Client: The target is myotubularin related protein 7, with this sequence: MEHIRTPKVENVRLVDRVSPKKAALGTLYLTATHVIFVENSPDTRKETWILHSQISTIEKQATTATGCPLLIRCKNFQIIQLIIPQERDCHDVYISLIRLARPGS

The starting minibinder is: GFLKAIKKQAKKQSKKKLKEVEKMFDNLNEDVSFTLASAEDRRKGIYVFLIPDKKTKTVVVFWSENGKNRIKELSKKEMKEAKKIFKEVRKAQ

Backbone model:
């Protein structure tokens, strides 16, 4: 069993890098194998699943009034930006992802 | 469903690990996830995760089923059913 200190973060925004105005509000989950984002909308419940092994880079960007941005680039060229409302949570997620994904082979 | 996935992985756990999961259902004071699928099963794409939330006193289950990823936030009744499965498997060992 693995211990992940911040396995769930609410009120995270997932930003579409192609069309930034289509940001989705949802909940971020961290597991031993995946980063999982679930949209809050009960009708759609769209889910985004990213294997840790598919992450190339993780960048923690400067905190703004809208939150703490975390940029994730994947080996399949997918680019995901998460905006985490509390810097403490963003830091914990970033540290956890660095440990779990081990970016830079 | 999720109960079958939980039971299948519970049968592969030690008594000590099963007690840890039972205590998690009894005391939702830590936000510490549990990975129930073995490394061998995860290589096959089989996942079962239990994610407690101390703020809401709930557990979310992630599991794979027929090549599809599933998620469910457990009701109080469902949490009792899940705990019962871990207890029954532990006592059957």

Consultant: Every structure and outcome here is a model prediction, so experiments might show different effects on binding.

Client: The first mutant has F34→M, D53→S and N69→A. Binder F34 lies against target M1, D53 makes a salt bridge with target K8 near E10, and N69 rests on target W49. How does it fare?

Consultant: It scores far below the starting design, which remains the incumbent, and has no reliable docked position. Serine cannot keep the salt bridge and alanine offers W49 less surface, so several supports may go at once.

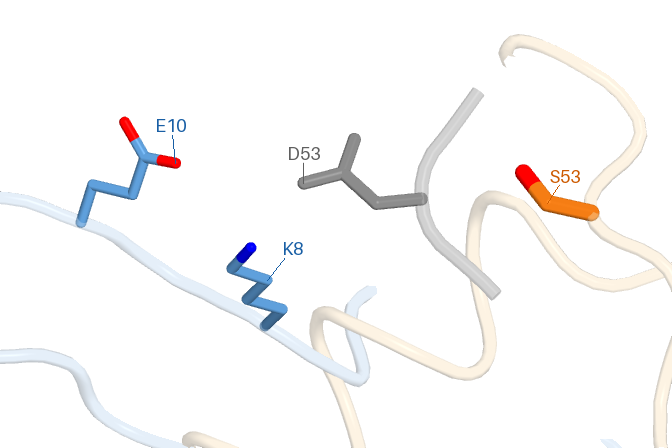
D53→S is laid onto the earlier pose near target K8 and E10, with the old side chain gray, the new one orange and target residues blue. The close-ups each come from a single predicted structure, whose polar contacts are dashed; some don't hold up in repeat predictions, and the text doesn't count them.

Client: What about E20→M, I51→H and F62→Y? Helical E20 grazes target M1. On the binder's strands, I51 meets target P7 and Y29, and F62 meets target Y29, I36 and W49.

Consultant: This mutant is predicted to bind worse, and its placement is uncertain. Both strand edits bring polar groups into largely hydrophobic contacts, where shedding water may cost more than it returns.

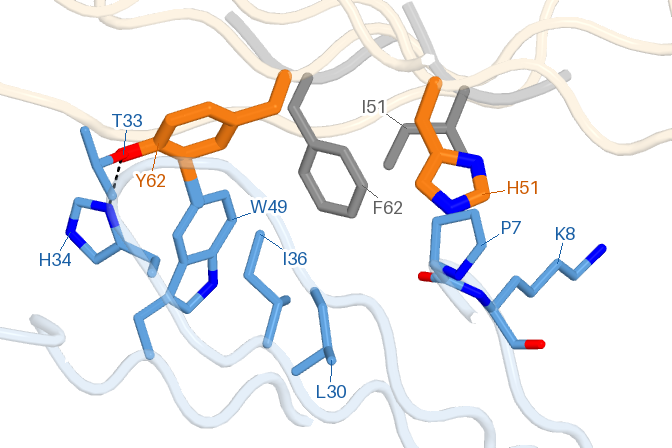
F62→Y and I51→H appear with target residues including P7, I36 and W49.

Client: Next come V21→S, S33→V and L36→R. V21 has no consistent target contact, S33 brushes target E2, I4, P7 and L30, and L36 just reaches target M1.

Consultant: Expect a much weaker binder, with no dependable pose. Those faint contacts do not explain so large a drop.

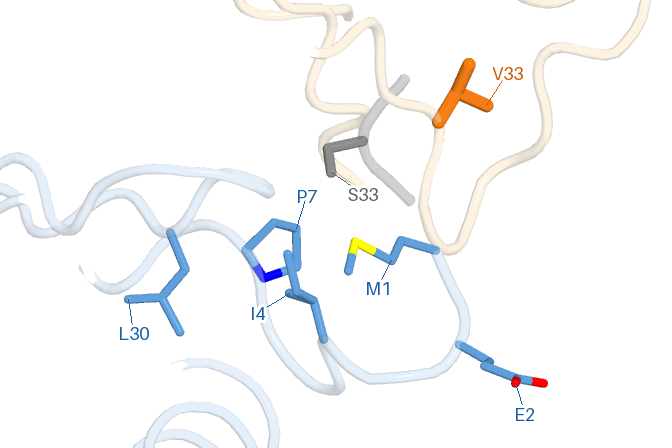
S33→V is shown with target M1, E2, I4, P7 and L30.

Client: And L36→K, V60→A and F62→L? L36 skims target M1, V60 leans on target Y29, and F62 covers target Y29, I36 and W49.

Consultant: The set is expected to hurt, and the complex is unresolved. Shrinking two neighboring strand side chains could leave a gap over Y29.

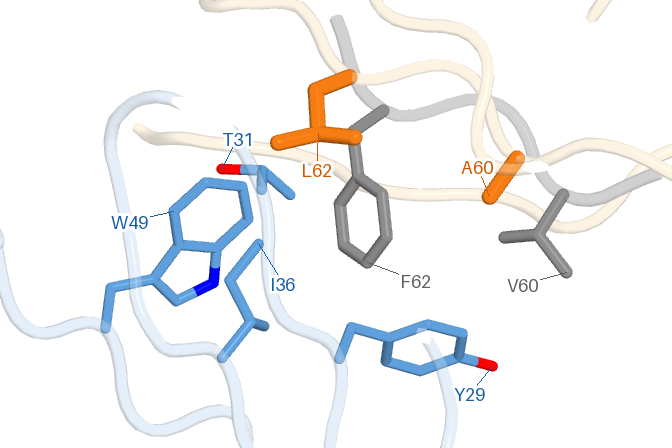
F62→L and V60→A are drawn with target Y29, T31, I36 and W49.

Client: Take D31→H and T35→L, in the binder's loop. D31 sits against target P7, and T35 against target A32.

Consultant: The mutant scores below the incumbent. Both replacements are bulkier and might crowd the loop, but without a trustworthy pose that is a guess.

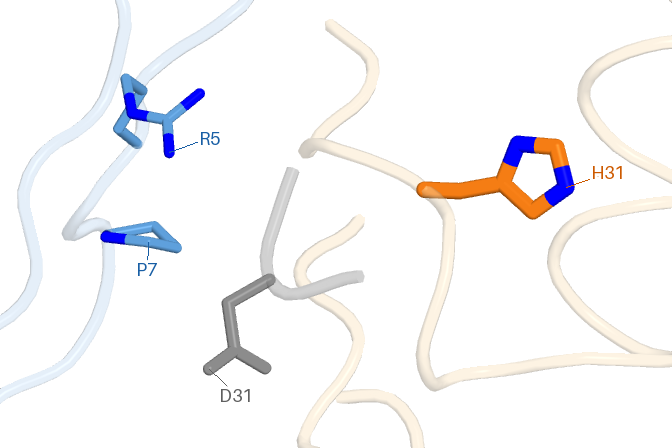
D31→H is overlaid on the earlier pose beside target R5 and P7.

Client: Suppose T35→L comes with F62→W, changing the residue at target A32 and the ring over target Y29, I36 and W49.

Consultant: Binding is predicted to be far worse, with no settled arrangement. Tryptophan may fit that patch poorly, though the leucine could share the blame.

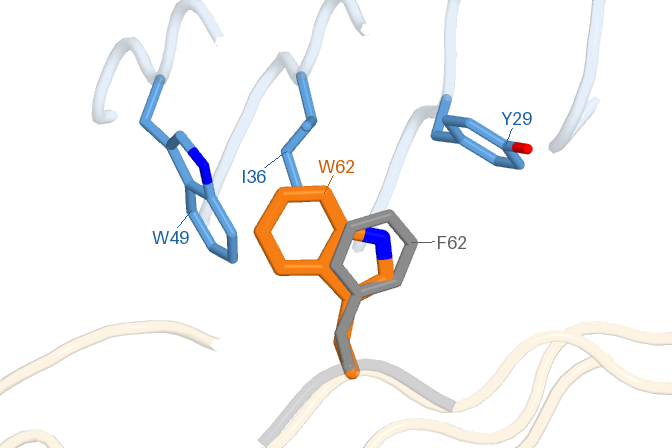
F62→W is overlaid on the earlier pose with target Y29, I36 and W49.

Client: How about T35→I, D53→Y and F62→P? The old residues supply the contact with target A32, the salt bridge to target K8 and that same ring.

Consultant: They are expected to hurt badly, and no convincing complex emerges. Tyrosine removes the charge facing K8, while proline lacks a backbone NH and probably disrupts the binder's strand.

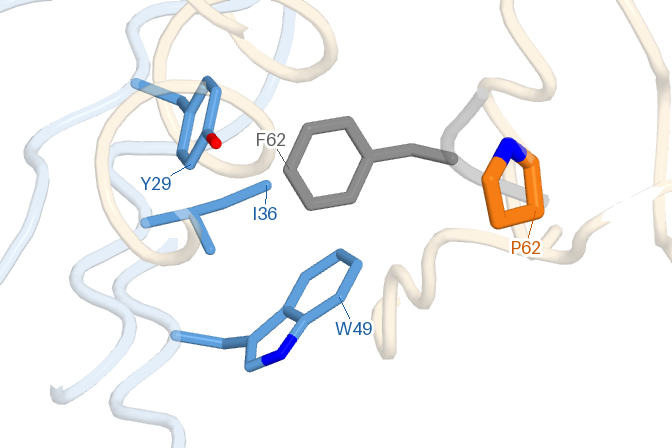
F62→P is placed on the earlier pose with target Y29, I36 and W49.

Client: Now E20→D, L36→R and F49→S. E20 and L36 lightly touch target M1, and strand residue F49 lies on target T31 and T33.

Consultant: This one scores above the incumbent and replaces it, carrying all three edits forward. D20 and R36 make no lasting target contact. S49 keeps T31, which binder F62 now reaches too, while binder V32 loses target H3. A small polar residue may suit those threonines and let the sheet settle closer, but its effect is not isolated.

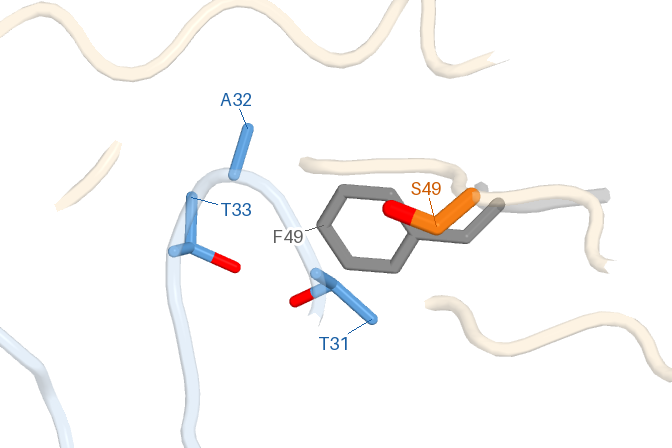
F49→S is shown with target T31, A32 and T33.

Client: On that background, what do A37→V and N69→A do? A37 has no regular target partner, and N69 rests against target W49.

Consultant: The mutant is expected to be a far weaker binder and cannot be placed reliably. Both mutants with alanine at 69 fall sharply, hinting that the W49 contact matters, though each has other edits.

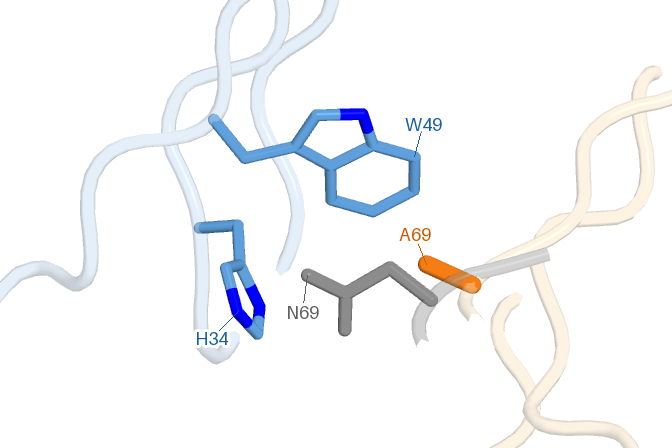
N69→A appears with target H34 and W49.

Client: And D31→K with N69→P? D31 now only grazes target I4, while N69 lies on target W49.

Consultant: The pair scores far below the incumbent, leaving the pose in doubt. Proline may distort the strand facing W49, and the charge reversal could unsettle the loop.

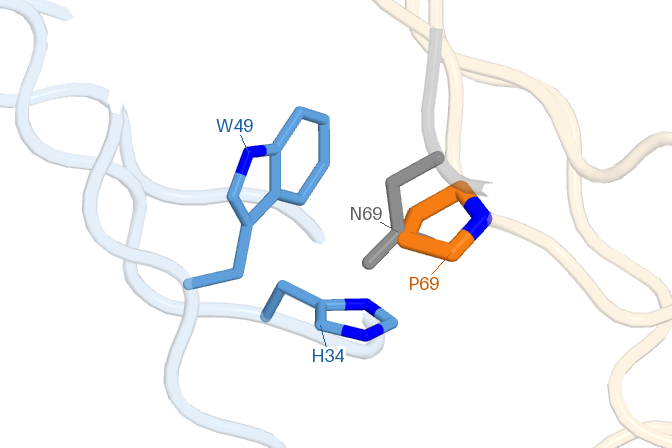
N69→P appears with target H34 and W49.

Client: Consider K17→E, T35→D and R70→M. Each old residue makes only glancing contact: K17 with target E2, T35 with target A32 and T33, and R70 with target W49.

Consultant: It is predicted to bind better and becomes the incumbent, with all three edits. D35 contacts target M1, T31 and A32 and hydrogen-bonds to the A32 backbone. E17 has no stable partner, and M70 still only brushes W49. A short carboxylate is well suited to accepting a backbone hydrogen bond, so D35 is the likeliest contributor.

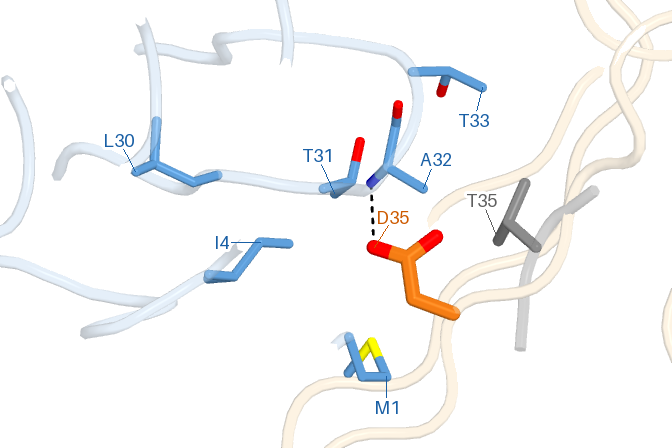
T35→D is drawn with target residues including M1, T31 and A32.

Client: What happens with Y47→E and D53→E? Strand residue Y47 spans target T33, H34 and W49, and D53 pairs with target K8 near E10.

Consultant: Expect a much weaker binder. E47 hydrogen-bonds to target T31 and T33 but gives up H34 and W49, while E53 retains the salt bridge and the nearby like charge. The new hydrogen bonds probably cannot repay the lost aromatic packing and the cost of burying a charge.

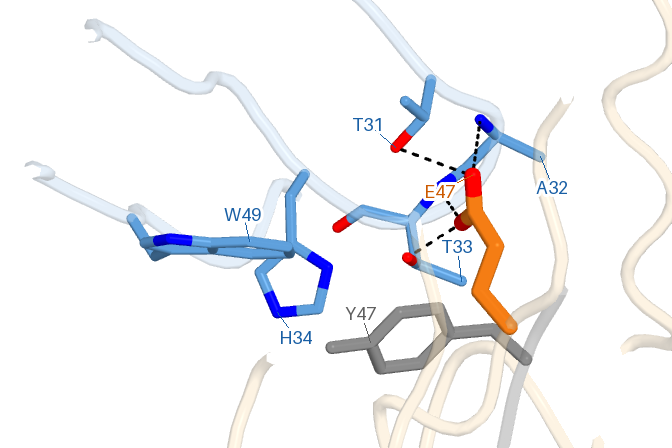
Y47→E is shown with target residues including T31, T33, H34 and W49.

Client: Then R36→L and M70→R, both returning to the starting residues. R36 has no persistent target contact, and M70 skims target W49.

Consultant: This mutant scores far above the incumbent and takes over with both edits. L36 nestles against target M1, binder Q13 and E17 join it there, and E17 hydrogen-bonds to the M1 backbone. R70 remains marginal at W49. Leucine plausibly helps form a pocket for the methionine, although the two edits are not separated.

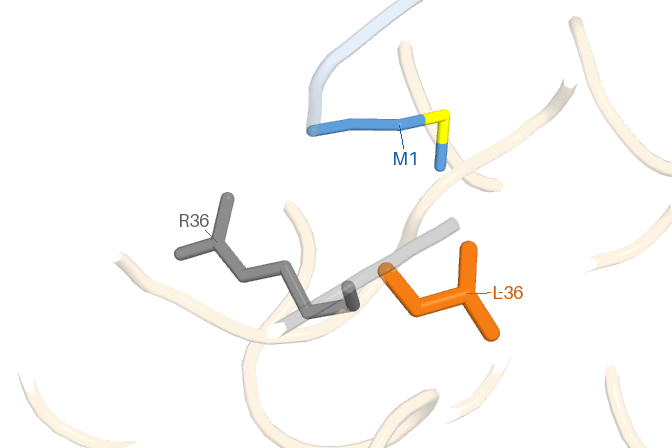
R36→L is shown beside target M1.

Client: What of D53→E, F62→I and R70→E? D53 pairs with target K8, F62 covers target Y29, T31, I36 and W49, and R70 brushes W49.

Consultant: They are expected to hurt greatly. Each new residue keeps its predecessor's partners, but binder D35 loses target T31, binder R42 loses target A32, and binder Y47 loses target W49. Isoleucine's shape or the charge reversal may loosen the surrounding fit. E53 is also suspect, since both mutants carrying it drop steeply.

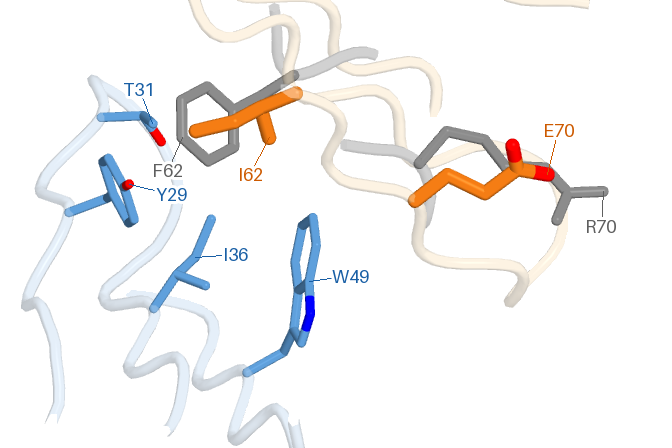
F62→I and R70→E appear with target Y29, T31, I36 and W49.

Client: Take S33→I, D35→A and F62→W. S33 now hydrogen-bonds with target H3 and I4 and touches target P7. D35 bonds to the backbones of target E2 and A32, and F62 covers the patch around target Y29 and W49.

Consultant: The mutant is predicted to bind far worse, with no credible pose. Neither isoleucine nor alanine can make side-chain hydrogen bonds, which likely weakens the loop's grip, and tryptophan may again fit poorly.

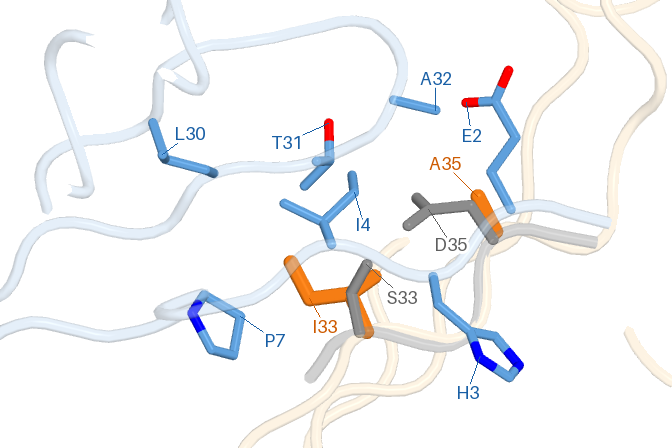
S33→I and D35→A are drawn with target residues including E2, H3, I4 and A32.

Client: How do D31→Q, D35→R and Y47→V fare? D31 pairs backbone to backbone with target T6, D35 holds target E2, T31 and A32, and Y47 covers target T33, H34 and W49.

Consultant: They score far below the incumbent, and the pose moves. Q31 touches target I4 and P7 and bonds to the target L30 backbone, but R35 loses its hold and V47 scarcely reaches T33. Binder S33 gains target A32, while binder Q13, E17 and V21 lose interactions with target M1. Giving up both the aspartate and the ring probably lets the binder slip.

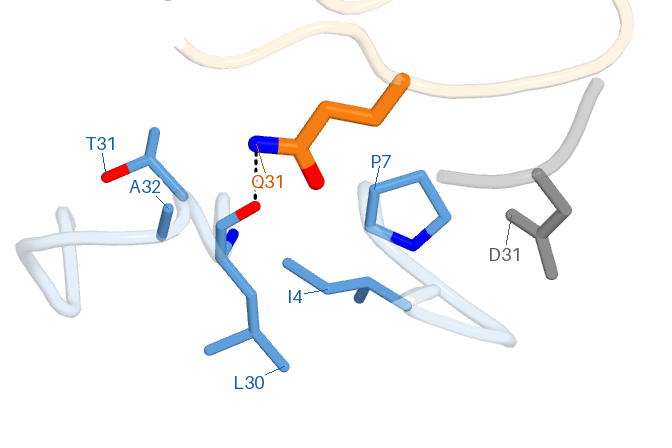
D31→Q is shown with the old binder laid onto the new pose, near target I4, P7 and L30.

Client: And D31→E, D35→T and I46→N? D31 bonds to the backbone of target T6, D35 to those of target E2 and A32, and I46 has no steady target partner.

Consultant: This is expected to be a weaker binder. E31 loses the T6 bond, T35 keeps both hydrogen bonds but packs only against A32, and N46 stays clear. Binder Q13, S33 and R42 each lose an interaction too, suggesting that even modest loop changes disturb the wider fit.

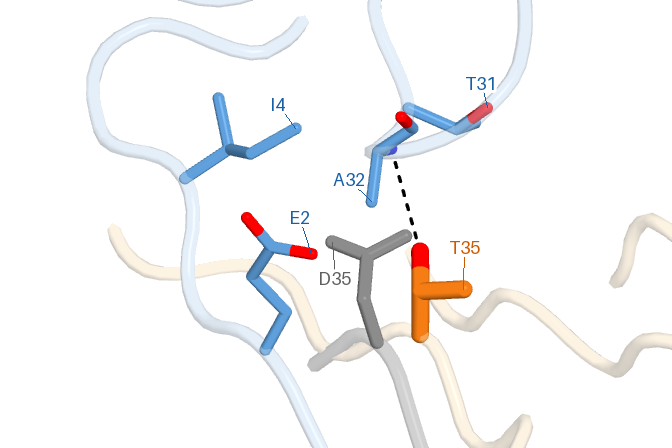
D35→T appears with target E2, I4, T31 and A32.

Client: Which design comes out best overall?

Consultant: The incumbent carrying K17→E, E20→D, T35→D and F49→S. It is predicted to bind far better than the start, with a confidently modelled interface: GFLKAIKKQAKKQSKKELKDVEKMFDNLNEDVSFDLASAEDRRKGIYVSLIPDKKTKTVVVFWSENGKNRIKELSKKEMKEAKKIFKEVRKAQ

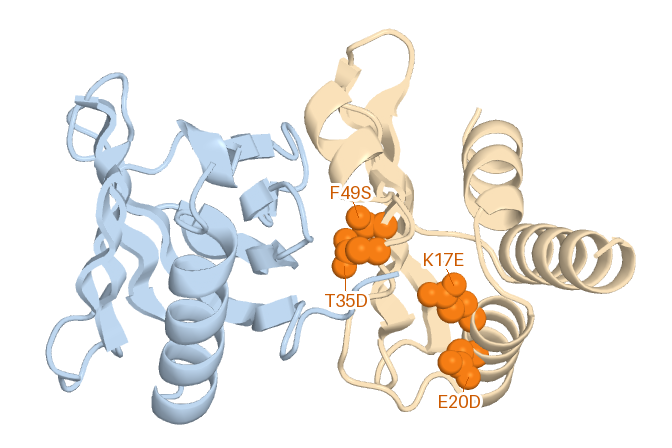
The final complex shows the target in pale blue, the binder in pale orange and side chains differing from the start as orange spheres.

Client: So what does this target want from a binder?

Consultant: The predictions favor two gripping surfaces, though every mutant combines edits, so individual preferences are inferred. One holds the target's N-terminal stretch. Binder L36 offers hydrophobic surface to target M1, helped by Q13, E17 and V21. Short polar residues at binder 31, 33 and 35 hydrogen-bond along target E2 to T6, with D35 also reaching the target A32 backbone.

The other is the binder's sheet. It favors phenylalanine at 62 over target Y29, T31, I36 and W49, tyrosine at 47 against target T33, H34 and W49, and hydrophobic I51 on target P7 and Y29. Small S49 suits target T31, D53 complements target K8, and N69 and I71 flank target W49.

The predictions argue against prolines in the strands, replacing either aromatic ring, bulkier residues at binder 31, 33 or 35, and a positive charge at 36.